The starting design was a 93-residue minibinder directed at HypA, a hydrogenase maturation factor from Actinomycetota. It met the target with two helices, the loop between them and its first strand. All structures and effects on binding described here were computed, and none was measured.

Target sequence: MHELSIAQSMVDAVLEQTATDRVVAVHLELGKLSGVEVDSIRFCFDVVTRGTRLEGARLSIEQPAGQGRCRRCGTRFPVTSLLSECSCGSLDVELSSGDQVRIRHVEVKRDVRDLRV

Starting design: GVDEQIREAARKIKEFLRERVGKMNKSPEDKESLFRDLFYLFADIFARELRAGAKRVELSFRYEDVSLDVSFNASESDVDRLYEIFAEEMAKQ

Structure prediction before any mutation:
């Protein structure tokens, strides 16, 4: 599943990069053309993070529009769907962004009591 | 015993996932795949706790108007049985 695989990869990456710190928030960028459903990835994130240092972390999501360039006239414009039309009438559009799924940053809180006996 | 507690937890998870995944805007095939993957992910979460030495597993989820509360007593020696029971419950799907 698309969203579950993304959530698993994201959580694995965060755990590898944050050593033993308690993670407070993950800031995720989901381009509008990524095809990732926000509600689905939030649910998958909540499940995947159970029992990890990310449990309870806030998932903050931004969904920027894509960037397109018309191959006919060269005009650059924001793209929010794969069937975007240039103002010149062409559907021949090159996408340079909009399908990204990436972690922008992570917020952590150091807690020396994470090592319980 | 332990088998009965684990099976009850698996049934509760199935019910929770039927409701939560069933509401998603996805094809039936994608829903079935997601359901199966999430169901076994819950088993993985429990197994991880037991392998770490836990003698009691507790898990609560609250999502909109659907909730999941499961708990059971078990140990690391029950992990193989946990997966067998989850597989049996999945086959009834």
């Amino acid at each position: 599943m698309h969203e579950l695989s993304i959530a698993q990869s994201m959580v694995d990456a965060v755990l590898e990069q944050t050593a033993t710190d308690r993670v407070v928030a993950v800031h995720l960028e989901l381009g509008k053309l990524s095809g990732v459903e926000v509600d689905s990835i939030r649910f998958c994130f909540d499940v995947v993070t159970r029992g990890t240092r990310l449990e309870g972390a806030r998932l903050s999501i931004e969904q920027p529009a894509g960037q397109g360039r018309c191959r006919r006239c060269g005009t650059r414009f924001p793209v929010t769907s794969l069937l975007s039309e240039c103002s010149c009438g062409s559907l021949d559009v090159e996408l340079s962004s909009g399908d990204q799924v990436r972690i922008r940053h992570v917020e952590v809180k150091r807690d020396v009591r994470d090592l319980r006996v | 015993g332990v088998d009965e507690q684990i099976r009850e937890a698996a049934r509760k998870i199935k019910e929770f996932l039927r409701e939560r995944v069933g509401k998603m805007n996805k094809s039936p095939e994608d829903k079935e795949s997601l359901f199966r993957d999430l169901f076994y992910l819950f088993a993985d979460i429990f197994a991880r706790e037991l392998r770490a030495g836990a003698k009691r597993v507790e898990l609560s989820f609250r999502y909109e108007d659907v909730s999941l509360d499961v708990s059971f007593n078990a140990s690391e020696s029950d992990v193989d049985r946990l997966y067998e029971i989850f597989a049996e419950e999945m086959a009834k799907q």

The binder gathered around two hydrophobic residues on a target helix, Phe43 and Val47. Its Phe16, Leu17 and Arg20, from the first helix, lay against target Phe43, while Leu38, Leu41 and Phe42, from the second, covered target Val47. The strand ran past target Asp46 and Arg50, and the loop and the early part of the second helix reached the target's N-terminal residues. Each variant was compared with the baseline, the best design up to that point.

## Variant 1: F16I

Predicted affinity was essentially unchanged by F16I, and the starting design remained the baseline. Phe16, in the binder's first helix, had rested against target Phe43, whereas the smaller isoleucine made no consistent contact. That contact apparently added little, perhaps because several other binder residues surrounded the same ring.

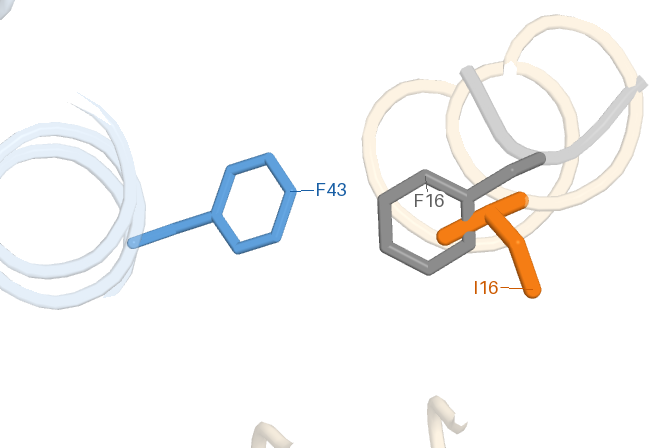
F16I beside target Phe43, with the old side chain in gray, the new one in orange and the target's residues in blue. Only one of the repeated predictions is pictured each time, with dashes for its possible hydrogen bonds; the description keeps to bonds found in a majority of the models.

## Variant 2: L17W

With L17W, predicted affinity fell sharply, and the change was dropped. Leu17 had also touched target Phe43 from the first helix, but the tryptophan variant could not be placed reliably on the target. The bulky indole may have been too large for the space that leucine filled.

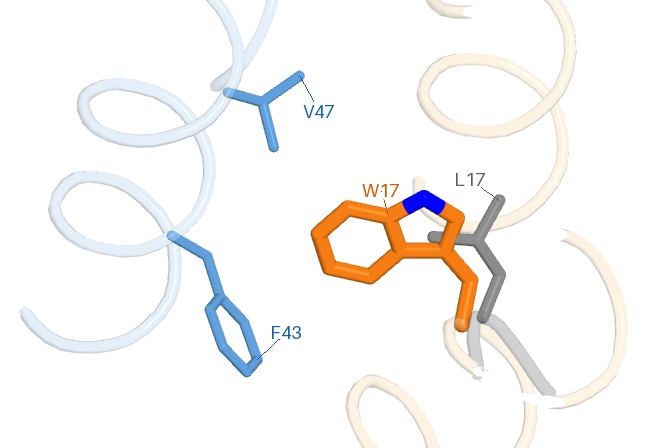
L17W with target Phe43 and Val47.

## Variant 3: Y63I

Predicted affinity fell with Y63I, so tyrosine stayed. From the binder's strand, Tyr63 had leaned on target Arg42 and Phe43 and formed hydrogen bonds to their backbone and to target Asp46. Isoleucine retained only the contact with Phe43. The site probably benefited from tyrosine's combination of a long aromatic side chain and a hydroxyl, both of which isoleucine lacks.

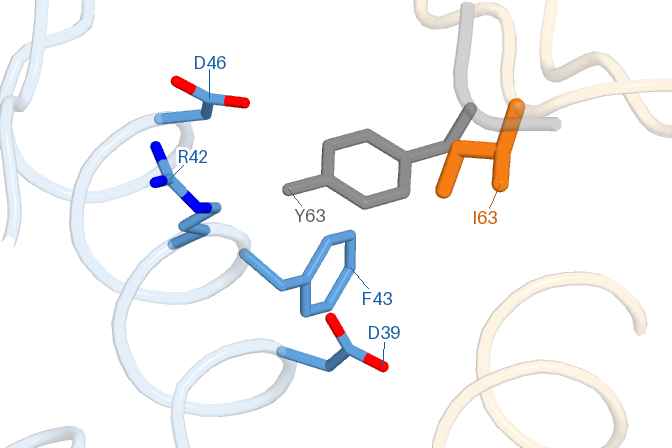
Y63I with target Asp39, Arg42, Phe43 and Asp46.

## Variant 4: F61M

F61M raised predicted affinity and became the new baseline. Phe61, on the same strand, had contacted target Asp46, Val47 and Arg50. Methionine preserved these contacts and also reached target Phe43. Its flexible, unbranched side chain may have followed the helix surface more closely than a rigid ring could, while remaining hydrophobic.

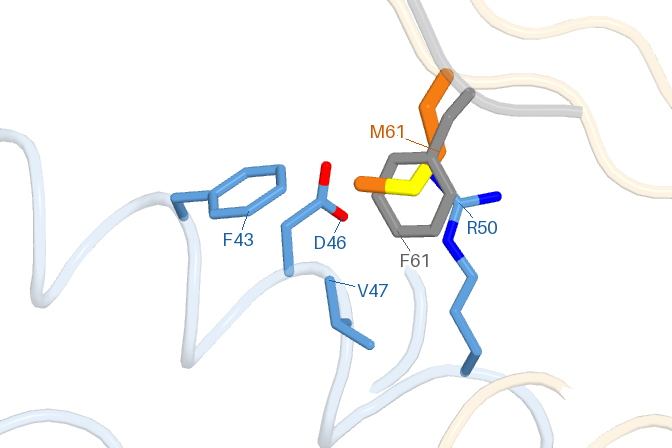
F61M with target Phe43, Asp46, Val47 and Arg50.

## Variant 5: F42P

A steep fall in predicted affinity followed F42P, which was discarded. Phe42 had pressed on target Val47 from the binder's second helix, and with proline no dependable model of the complex emerged. Proline lacks the amide hydrogen needed within a helix, so it probably distorted the backbone as well as removing the aromatic contact.

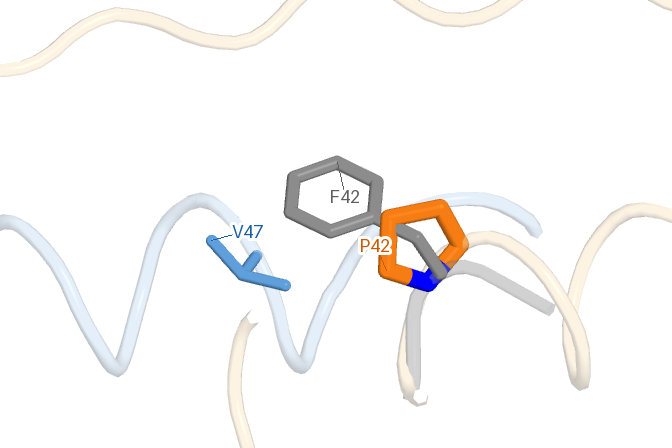
F42P near target Val47, with the variant superimposed on the earlier design's pose.

## Variant 6: E58K

E58K left predicted affinity about level and was not adopted. Neither glutamate nor lysine at this position in the binder's strand maintained contact with the target, which probably explains why even a charge reversal was tolerated.

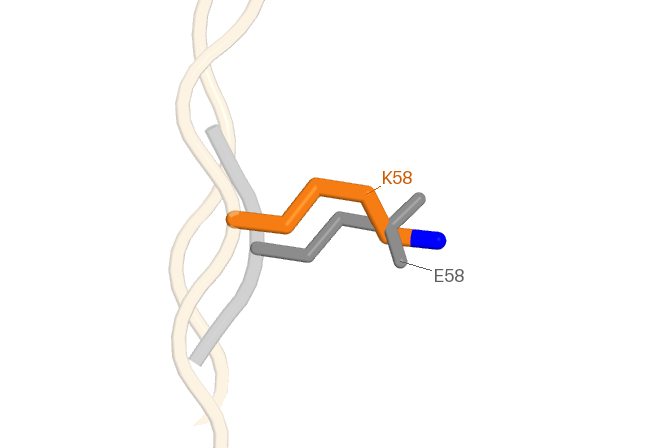
E58K, with no target residue near enough to be drawn.

## Variant 7: K26P

Predicted affinity held steady with K26P, and the baseline stood. Lys26, in the binder's loop, had formed a salt bridge with target Glu3, while proline found no lasting partner. Salt bridges open to water often contribute little net stability, which may have been the case here. Loops also tend to accommodate proline more readily than helices do.

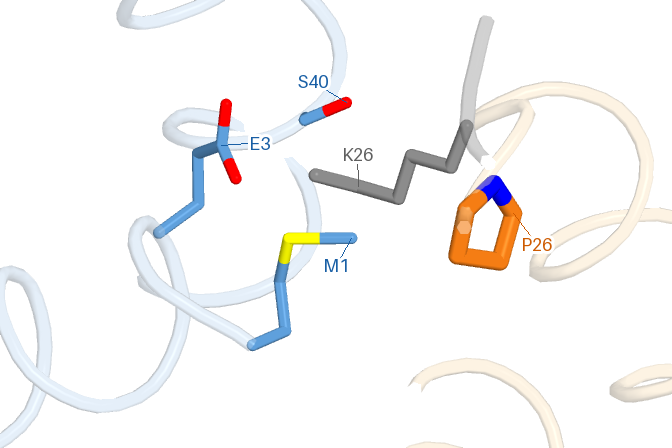
K26P with target Met1, Glu3 and Ser40.

## Variant 8: D37Y

D37Y caused a large fall in predicted affinity and was set aside. Tyrosine touched target Leu4 from the binder's second helix, as Asp37 had, but the binder's neighboring Leu38 lost its own contact with Leu4. The large ring may have displaced the target's N-terminal segment and loosened the hydrophobic packing there.

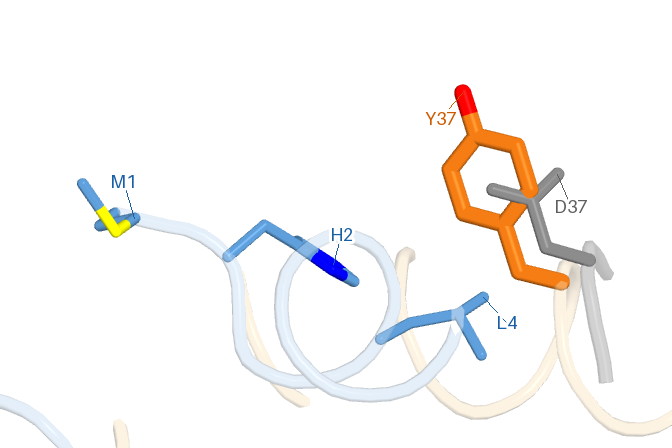
D37Y with target Met1, His2 and Leu4.

## Variant 9: D37E

D37E made no appreciable difference to predicted affinity, so aspartate was retained. Glutamate kept the contact with target Leu4, and binder Leu34 gained one with target Met1, without evident benefit. Together with the tyrosine variant, this suggested that the position had room for a slightly longer acid but not for an aromatic ring.

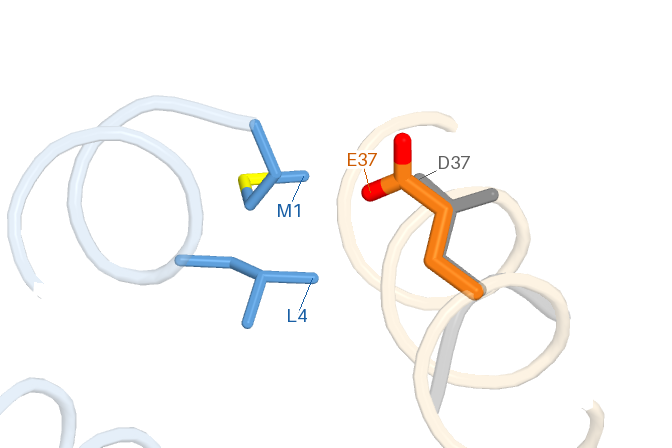
D37E with target Met1 and Leu4.

## Variant 10: S60Y

With S60Y, predicted affinity stayed much the same, and the change was not kept. Ser60, in the binder's strand, had formed a hydrogen bond to target Arg50 through its backbone, and tyrosine did likewise. A main-chain interaction can survive a large change in the side chain, as this one appeared to.

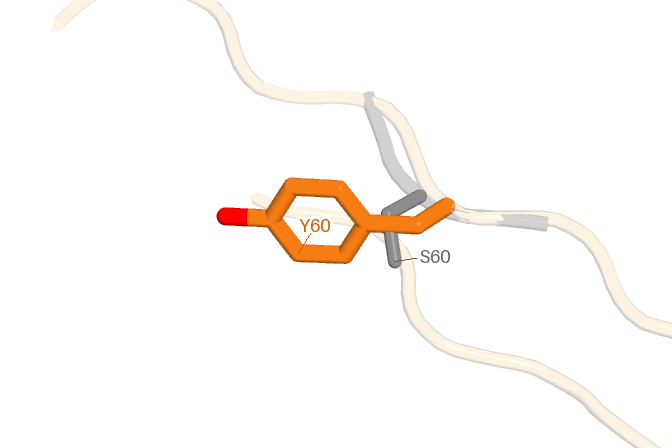
S60Y, with no target residue close enough to appear.

## Variant 11: M24F

Predicted affinity rose with M24F, which joined F61M in the baseline. The binder's loop residue Met24 had touched target Phe43 in the starting design, but by this stage lay against target Ser40. Phenylalanine spanned target Asp39, Ser40 and Phe43. Its broad face probably covered this part of the helix more fully, outweighing the loss of packing between binder Tyr63 and target Asp46.

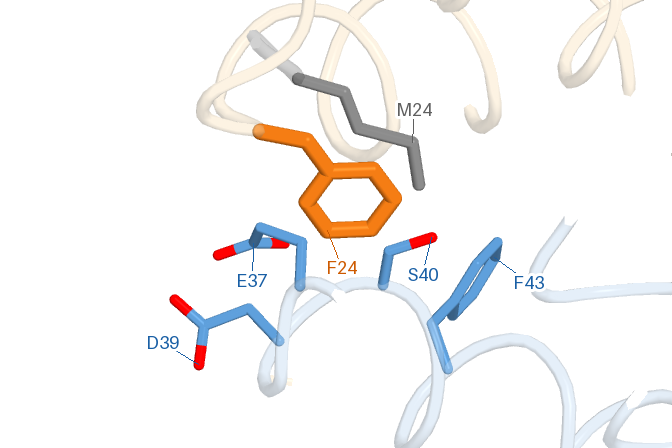
M24F with target Glu37, Asp39, Ser40 and Phe43.

## Variant 12: F24L

F24L produced no clear shift in predicted affinity, and phenylalanine was carried forward. Leucine still lay against target Asp39 and Ser40 but no longer reached Phe43. The advantage over methionine therefore seemed to require neither aromaticity nor the Phe43 contact, and may have come from covering Asp39 and Ser40 together.

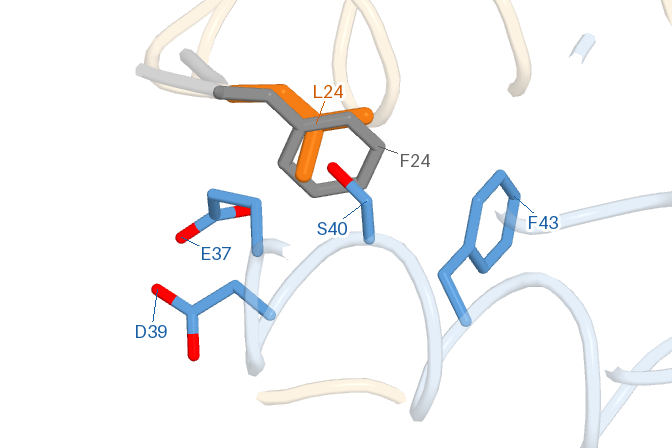
F24L with target Glu37, Asp39, Ser40 and Phe43.

## Variant 13: R48D

Predicted affinity was largely unaffected by R48D, leaving the baseline as it was. Arg48, in the binder's second helix, had donated a hydrogen bond to the backbone of target Arg50. The short, acidic aspartate made no persistent contact, which implied that this bond was dispensable.

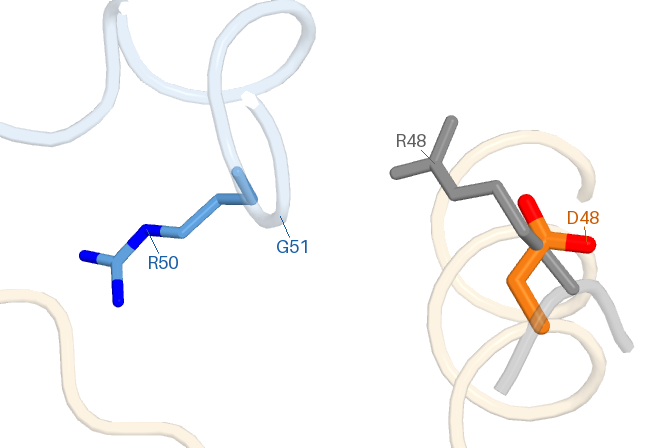
R48D with target Arg50 and Gly51.

## Variant 14: F42W

With F42W, predicted affinity fell far below the baseline, and phenylalanine stayed. Tryptophan still met target Val47, but the adjacent binder residue Leu41 lost contact with target Val48. The larger ring may have wedged the second helix away from the target. With proline also poorly tolerated, the position appeared sensitive to both side-chain size and backbone geometry.

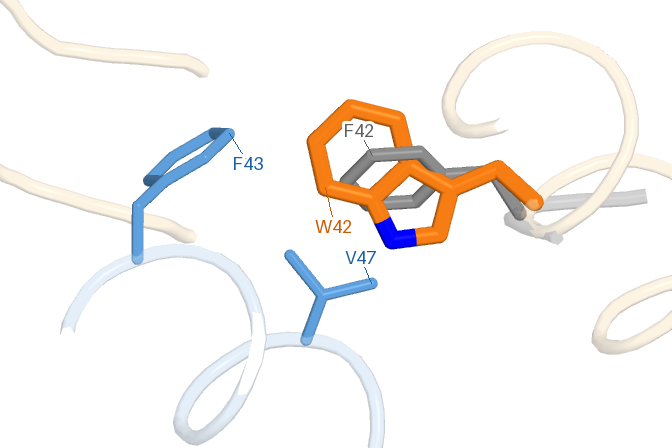
F42W with target Phe43 and Val47.

## Variant 15: R48E

R48E left predicted affinity roughly where it had been and was not taken forward. Like aspartate, glutamate gave up the hydrogen bond to the backbone of target Arg50 and formed no stable replacement. The agreement between the two acids supported a minor role for the binder's arginine.

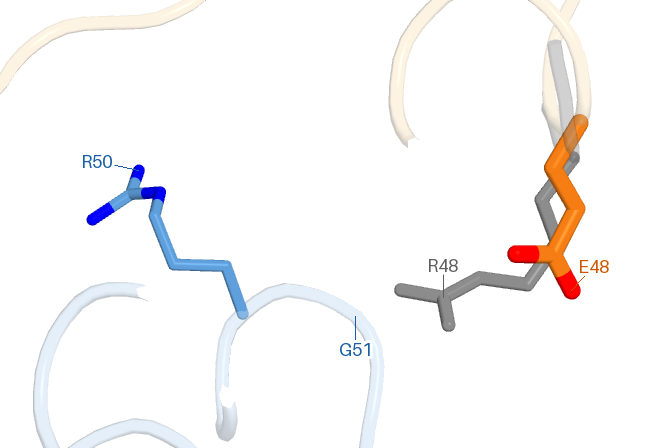
R48E with target Arg50 and Gly51.

## Variant 16: S60T

S60T was about neutral for predicted affinity, and serine remained. Threonine, whose branched side chain generally suits strands, preserved the binder's main-chain hydrogen bond to target Arg50. As with tyrosine, the added bulk found nothing further to engage on the target.

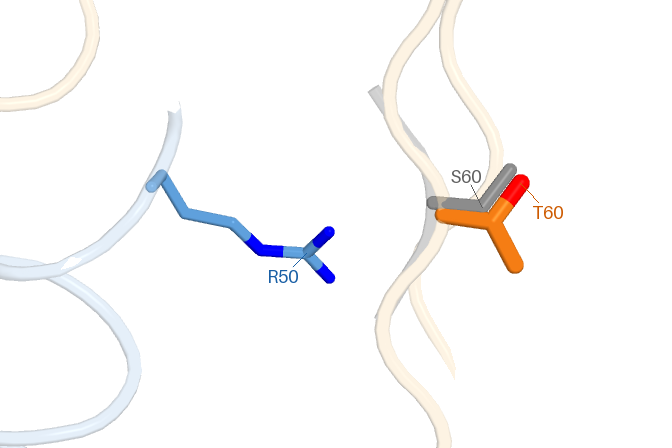
S60T beside target Arg50.

## Variant 17: S60P

S60P lowered predicted affinity and was rejected. The backbone hydrogen bond to target Arg50 persisted, but farther along the strand binder Tyr63 lost its hydrogen bond to target Asp46. Unlike tyrosine or threonine, proline tightly restricts the main chain, and it may have shifted the strand enough to misalign Tyr63.

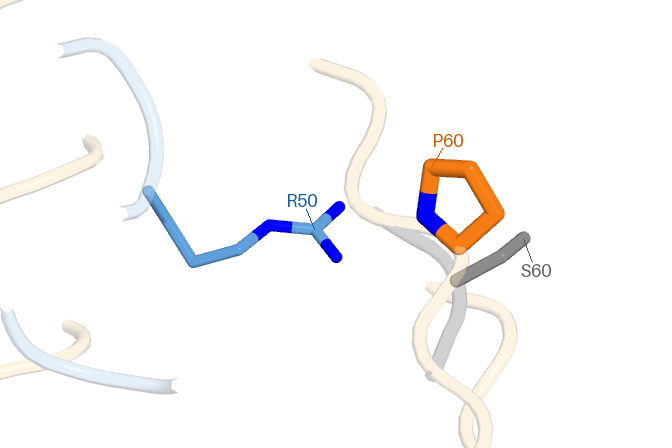
S60P beside target Arg50.

## Variant 18: L41E

L41E brought a rise in predicted affinity and was added to the baseline. Leu41, in the binder's second helix, had rested on target Val47 and Val48. Glutamate maintained both contacts and added a hydrogen bond to target Gln8. The position seemed to lie at the border of the hydrophobic patch, where glutamate's methylene groups could cover the valines while its carboxylate reached a polar partner.

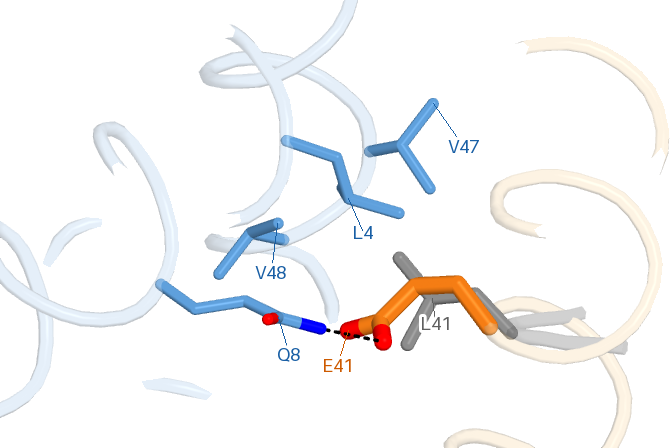
L41E with target Leu4, Gln8, Val47 and Val48.

## Variant 19: N25L

Predicted affinity fell steeply with N25L, so asparagine was kept. Asn25, in the binder's loop, had lain against target Glu37, whereas leucine had no regular contact with the target. This loss alone does not readily explain so large a fall. Asparagine can adopt backbone conformations that are unfavorable for leucine, so it may have helped shape the loop that presented Phe24.

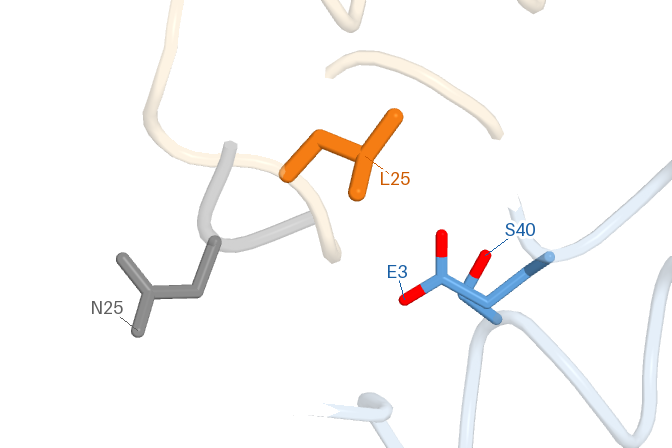
N25L near target Glu3 and Ser40, with the old binder superimposed on the new pose.

## The resulting design

The best design overall combined F61M, M24F and L41E, and its predicted affinity was far above that of the starting design. Its interface was modelled with confidence.

Final sequence: GVDEQIREAARKIKEFLRERVGKFNKSPEDKESLFRDLFYEFADIFARELRAGAKRVELSMRYEDVSLDVSFNASESDVDRLYEIFAEEMAKQ

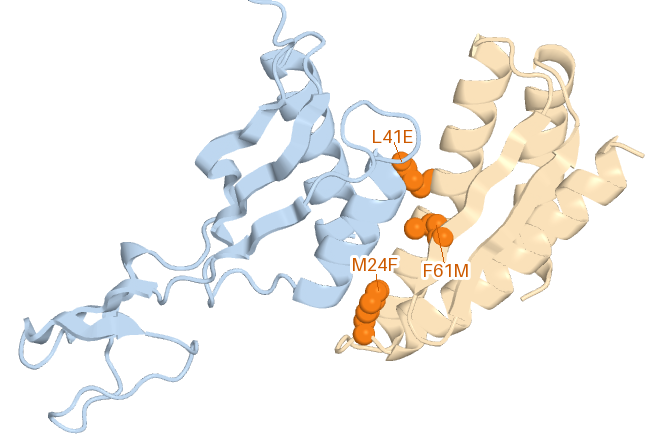
The whole final complex, with the target in pale blue, the binder in pale orange and the side chains that differ from the start as orange spheres.

The predictions favored a binder that enclosed target Phe43 and Val47 in closely fitting hydrophobic side chains: leucine at binder position 17, phenylalanine at 42 and flexible methionine at 61, alongside Leu38, which was never varied. Around this center they favored residues able both to pack and to form hydrogen bonds, with binder Tyr63 reaching target Asp46 and binder Glu41 reaching target Gln8. In the binder's loop, they favored phenylalanine or leucine at 24, over target Asp39 and Ser40, followed by asparagine at 25.

Binder positions 16, 26, 48 and 58 tolerated the changes tried, and position 60, which bonded through its backbone, accepted serine, threonine or tyrosine. The changes to avoid, according to the predictions, were oversized rings at 17, 37 and 42, proline in the helix at 42 or the strand at 60, and purely aliphatic replacements for Asn25 and Tyr63.